The target is a DUF4347 domain-containing protein from unclassified Synechococcales.

Target sequence: MSTPTLALEPCRTSTLAFIDSGLKDYRKLIEGLEPGVRAIVLQGDGVEQITSTLLTNTCLESVHLLASGSPGCIRLGKTLLHVATIDRYAQDLQVWFFLSQLCDRHPSLHLYGSNIATGEQGKAFLTRLHFLTGAGILASSSHTGSGSMGGNWDLEQQIGPASRRNILKPEVMASYRGLL

Starting minibinder: LQEFIRRLVRRSITEQLEFFDDLPEIHREAARRAGPRDREAVRRLKDELEEIVRAFYIERRRVRRQ

All structures and binding changes described here are computational predictions, not experimental observations.

## Mutant 1: positions 49 and 65

In silico, changing the binder's L to I at position 49 and R to D at position 65 should lower affinity. Both sit in helix 3. I49 keeps leucine's contacts with target F98 and L102, but D65 gives up the salt bridge to target E48, a plausible cost of reversing the charge. The starting design remains the running best.

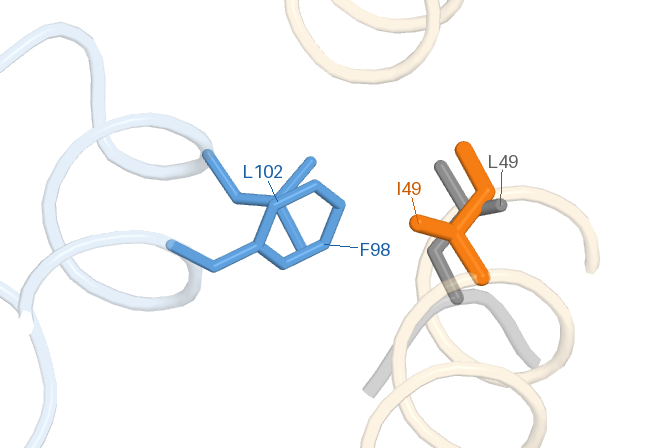
L to I at position 49, with the old side chain gray, the new one orange and target F98 and L102 blue. Dashes in these pictures mark polar contacts in a single prediction; the text goes by what most predictions agree on, which may be fewer bonds.

## Mutant 2: positions 17 and 53

Introduced into the binder, L to E at position 17 and V to T at position 53 give a severely compromised predicted affinity. L17, in helix 2, lies against target Q94 and F131, and V53 against target L55, V95 and F98. The mutant has no reliable docking arrangement, possibly because both substitutions bring polar groups to largely greasy surfaces. Neither is kept.

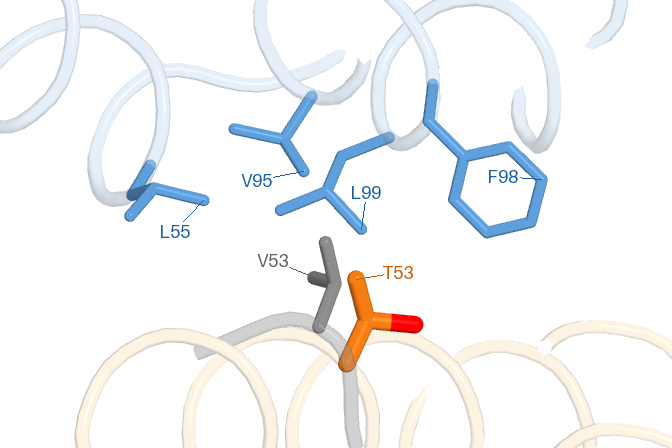
V to T at position 53, with target L55, V95, F98 and L99.

## Mutant 3: positions 16 and 20

With Q to R at position 16 and F to I at position 20, the binder is expected to grip far more loosely than the running best. Q16 hydrogen-bonds to target Q91 and Q94, while F20 rests on target V95 and F98. Isoleucine may cover that hydrophobic patch less well than a ring, but the mutant's placement is too uncertain to tell. The pair is dropped.

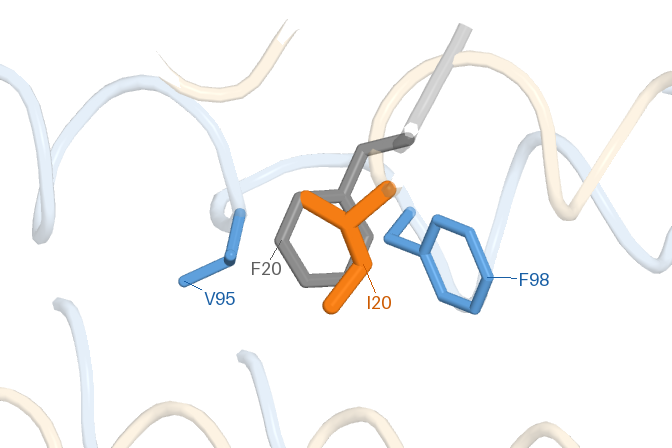
F to I at position 20, overlaid on the earlier pose beside target V95 and F98.

## Mutant 4: positions 49 and 56

For L to I at position 49 with F to Y at position 56, the prediction is a steep decline from the running best, which stands. I49 still meets target F98 and L102. Y56 keeps phenylalanine's contact with target Q91 but loses target V95, and binder I13, Q16 and F20 also shed contacts. The added hydroxyl or the branching at 49 may disturb how the helices sit.

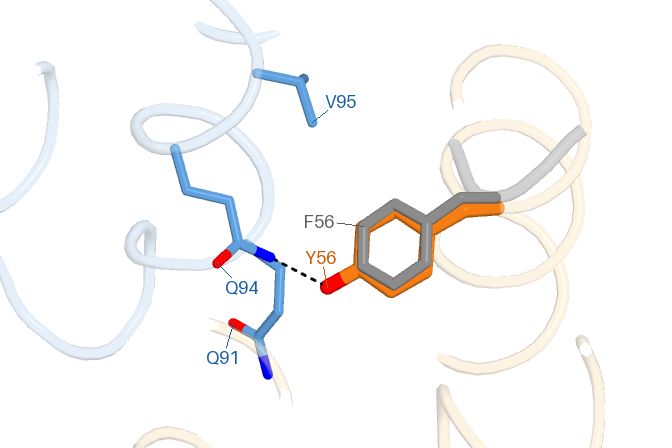
F to Y at position 56, with target Q91, Q94 and V95.

## Mutant 5: positions 50 and 57

In silico, E to D at position 50 plus Y to W at position 57 should lower affinity sharply. E50 leans on target L99, and Y57 touches target T51 and L55 while hydrogen-bonding to target D92. No dependable complex emerges. Aspartate's shorter reach could matter, as could tryptophan's bulk and lack of a hydroxyl. Both are discarded.

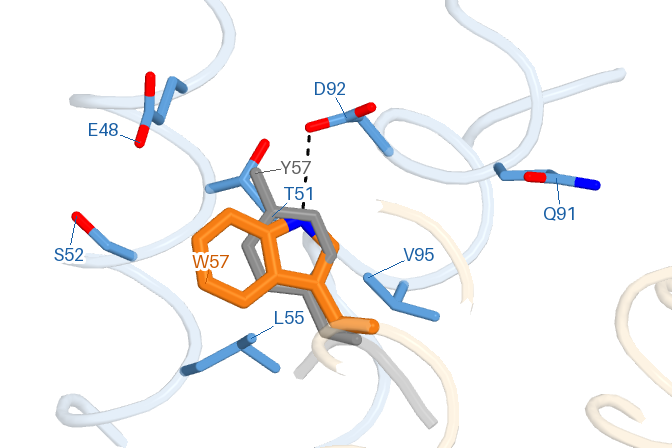
Y to W at position 57, with target residues including T51, L55 and D92.

## Mutant 6: positions 49 and 53

Together, L to F at position 49 and V to A at position 53 give a greatly improved predicted affinity. F49 meets target F98 and L102, as leucine does. A53 retains target F98 but lacks valine's contacts with target L55 and V95, and binder R28 keeps only its salt bridge to target D104.

The contacts alone don't explain the gain. These positions are a helical turn apart, so a larger ring beside a smaller neighbor may fit better around target F98. Both substitutions enter the running best, and neither can be credited alone.

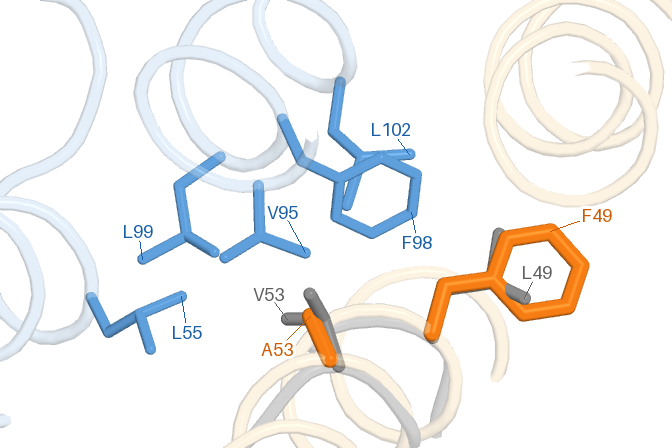
L to F at position 49 and V to A at position 53, with target L55, V95, F98 and L102.

## Mutant 7: positions 9 and 23

Once V to L at position 9 and L to I at position 23 are made, the modelled grip is much looser than the running best's. V9, in helix 1, makes a backbone hydrogen bond to target Q91, which L9 only grazes. I23 still reaches target F98, but binder L17 loses a backbone hydrogen bond to target Q94, and binder P24 leaves target L102. Helix 2 seems sensitive even to conservative changes, and neither is retained.

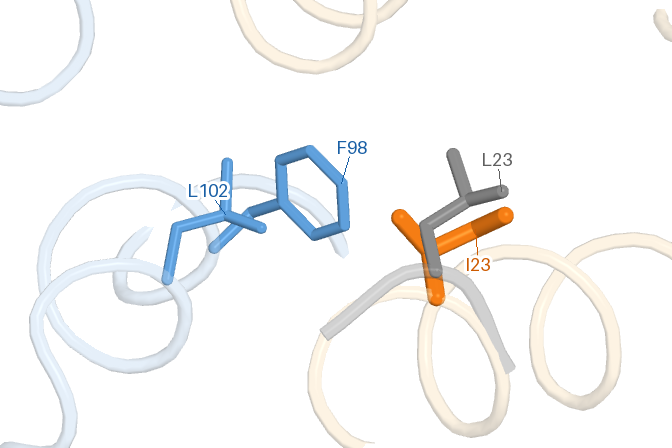
L to I at position 23, with target F98 and L102.

## Mutant 8: positions 28 and 60

For R to F at position 28 with R to E at position 60, computed affinity falls far below the running best. R28 pairs with target D104. R60 forms a salt bridge with target D92 and hydrogen-bonds to target Q91 and the backbone of target R88. The mutant cannot be placed reliably, plausibly because both aspartates lose a positive partner and E60 adds repulsion. The arginines stay.

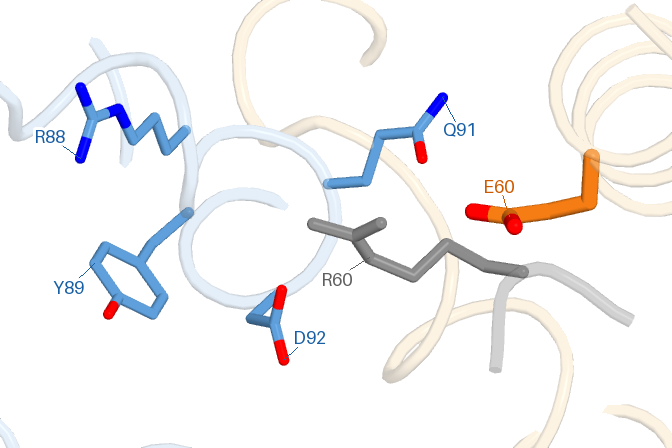
R to E at position 60, overlaid on the earlier pose beside target R88, Q91 and D92.

## Mutant 9: positions 17 and 44

In silico, L to E at position 17 and R to K at position 44 should greatly weaken binding. In the running best, L17 nestles against target Q94, F131 and L132, while R44 has no lasting target contact. The new geometry is uncertain, but a carboxylate in leucine's hydrophobic site is the likelier cause, echoing mutant 2. Neither carries forward.

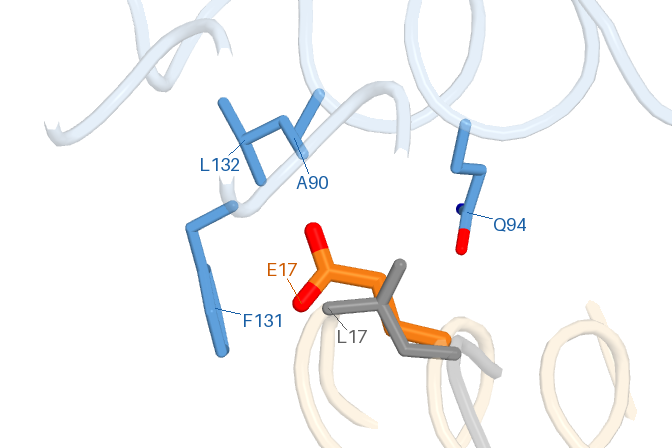
L to E at position 17, overlaid on the earlier pose beside target Q94, F131 and L132.

## Mutant 10: positions 16 and 20

Introducing Q to T at position 16 and F to Y at position 20 leaves predicted affinity badly compromised, so both are dropped. Without a trustworthy complex, the reasons are tentative. Threonine may be too short for glutamine's hydrogen bonds to target Q91 and Q94, and tyrosine would bring a hydroxyl toward the nonpolar target residues V95 and F98.

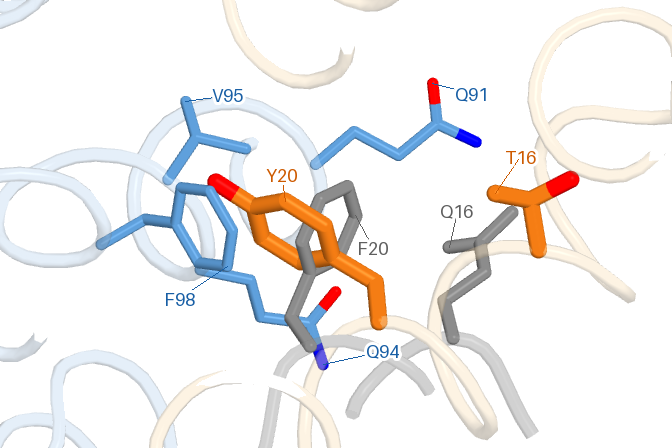
Q to T at position 16 and F to Y at position 20, with target Q91, Q94, V95 and F98.

## Mutant 11: positions 13 and 57

After I to W at position 13 and Y to M at position 57, the binder is predicted to hold far more loosely than the running best. I13 sits against target D87 and A90, where tryptophan may be too large. Methionine cannot reproduce Y57's hydrogen bond to target D92. No clear binding mode is available to test either idea, and the pair is rejected.

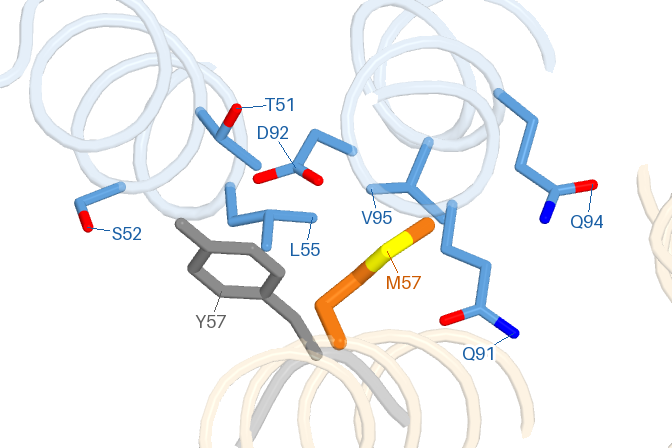
Y to M at position 57, overlaid on the earlier pose beside target T51, L55 and D92.

## Mutant 12: positions 47 and 56

For D to N at position 47 with F to Y at position 56, the prediction is a large decline from the running best. N47 loses only a glancing touch on target T5. Y56 keeps target Q91 and V95 and adds a hydrogen bond to target Q94. However, the binder shifts, and its V9 and Q16 lose their hydrogen bonds to target Q91 and Q94, respectively. The new bond may come at the expense of existing ones. Neither substitution is kept.

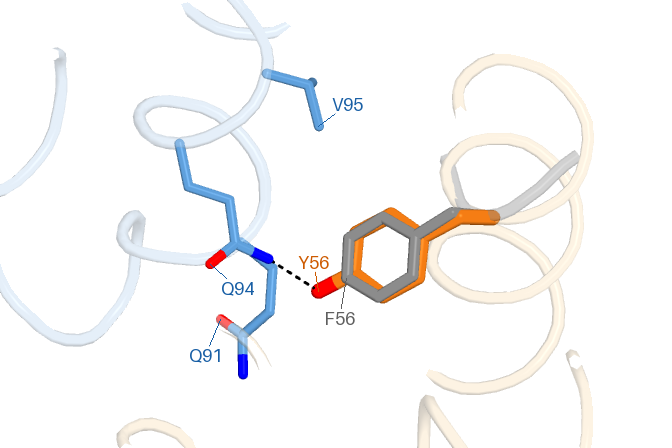
F to Y at position 56, beside target Q91, Q94 and V95.

## Mutant 13: positions 57 and 64

In silico, Y to K at position 57 and R to H at position 64 should cut affinity heavily. Both original residues engage target D92, by a hydrogen bond and a salt bridge respectively. The mutant's position is unresolved, but lysine probably replaces the ring poorly against target T51 and L55, and histidine is shorter than arginine and mostly neutral. The running best stands.

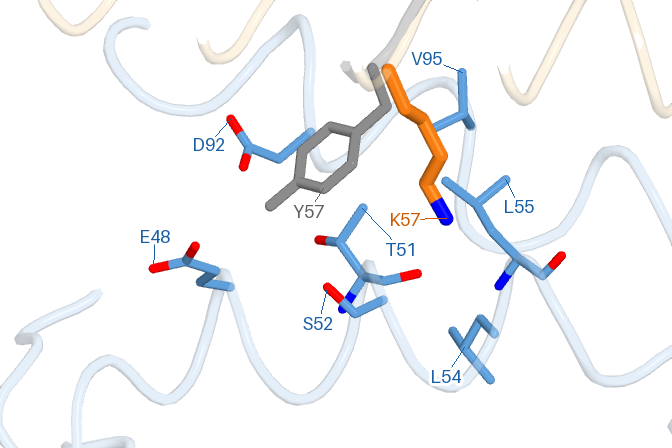
Y to K at position 57, overlaid on the earlier pose beside target T51, L55 and D92.

## Mutant 14: positions 47 and 60

Introduced together, D to A at position 47 and R to G at position 60 give a reduced predicted affinity and are not retained. A47 has no stable target contact, and G60 merely brushes target Q91, without arginine's bonds to target R88, Q91 and D92. Binder R61 switches its ionic pairing from target E48 to target D45 and D92, which may explain why the loss is milder than in mutant 8.

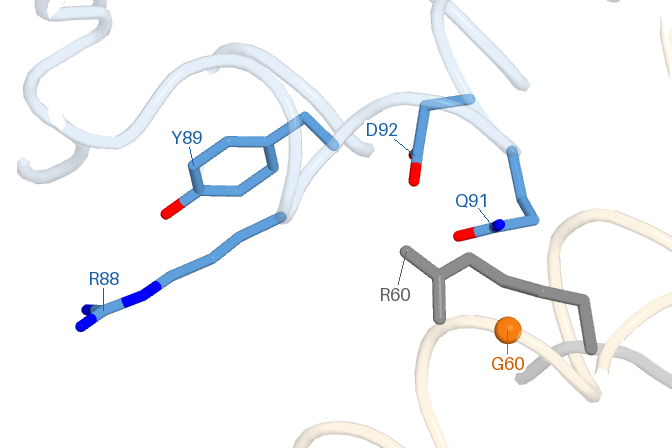
R to G at position 60, with target R88, Y89, Q91 and D92.

## Mutant 15: positions 17 and 49

With L to I at position 17 and F to R at position 49, the expected grip is far weaker than the running best's, so both are discarded. No convincing complex is found. Arginine would put a charge against target F98 and L102, and isoleucine's branching may fit target F131 and L132 less well than leucine's.

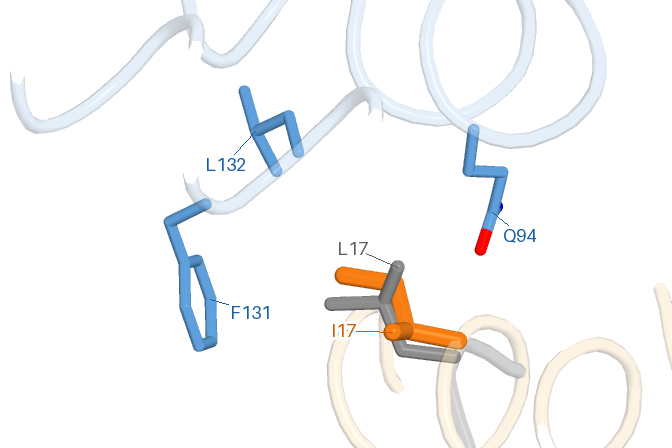
L to I at position 17, overlaid on the earlier pose beside target Q94, F131 and L132.

## Mutant 16: positions 20 and 47

For F to M at position 20 with D to E at position 47, computed affinity drops steeply from the running best. The mutant's contacts are uncertain. Since D47 is peripheral, suspicion falls on trading a rigid ring for a flexible chain against target V95 and F98. Neither substitution is adopted.

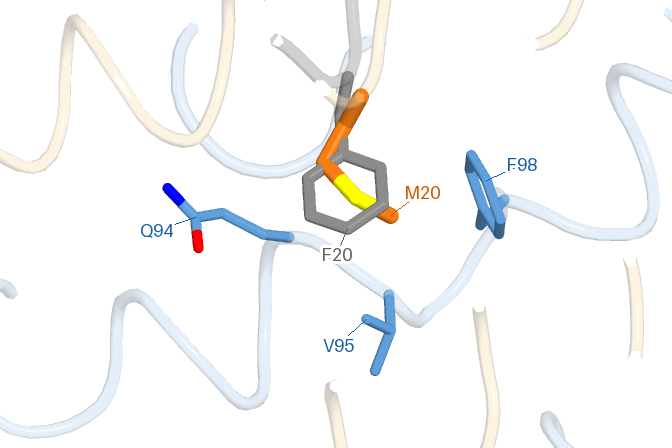
F to M at position 20, with target Q94, V95 and F98.

## Mutant 17: positions 16 and 17

In silico, Q to T at position 16 and L to T at position 17 should lower affinity substantially. The binder finds no well-defined placement. Short threonines may fail to reach target Q91 and Q94 from position 16, or target F131 and L132 from position 17, and could also destabilize helix 2. The running best is unchanged.

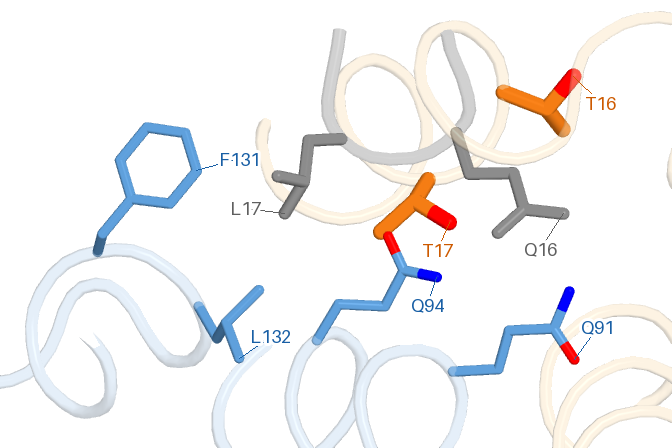
Q to T at position 16 and L to T at position 17, overlaid on the earlier pose beside target Q91, Q94, F131 and L132.

## Mutant 18: positions 16 and 24

Introduced into the binder, Q to R at position 16 and P to L at position 24 give an improved predicted affinity, and both are kept. R16 still touches target Q91 but hydrogen-bonds only to target Q94. L24 meets target F98, Q101 and L102, as proline does, and the backbone hydrogen bond to target Q94 moves from binder L17 to I13.

Leucine may fill that patch better or steady helix 2. R16 also appears in the much poorer mutant 3, so its own contribution is unclear.

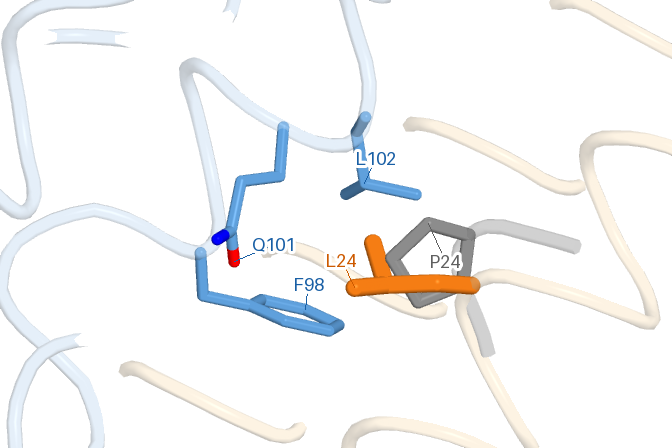
P to L at position 24, with target F98, Q101 and L102.

## What the target wants

Mutant 18 is the overall best, carrying R16, L24, F49 and A53, and is predicted to bind far better than the starting design.

Final sequence: LQEFIRRLVRRSITERLEFFDDLLEIHREAARRAGPRDREAVRRLKDEFEEIARAFYIERRRVRRQ

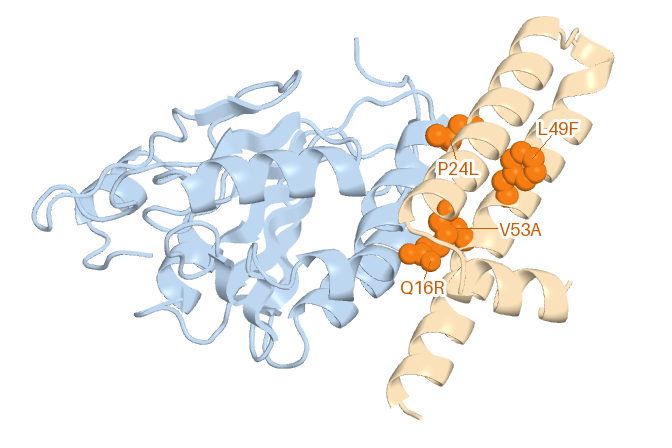
The final complex, with the target pale blue, the binder pale orange and side chains that differ from the start as orange spheres.

The predictions favor hydrophobic coverage of target V95, F98 and L102 by binder helices 2 and 3: phenylalanine at 20, leucines at 23 and 24, and an aromatic 49 paired with a small 53. They also favor leucine at 17 against target F131, and phenylalanine over tyrosine at 56.

On the polar side, they favor a long hydrogen-bond donor at binder position 16 for target Q94, tyrosine at 57 and arginine at 60 for target D92, and arginines at 61 and 65 for target E48.

The binder changes to avoid are polar or charged residues at 17 and 49, acids at 60 and 65, and loss of the rings at 20 and 57. Even swaps from leucine to isoleucine appear only in poorer mutants. Because every mutant carries two substitutions, these single-position preferences remain inferences.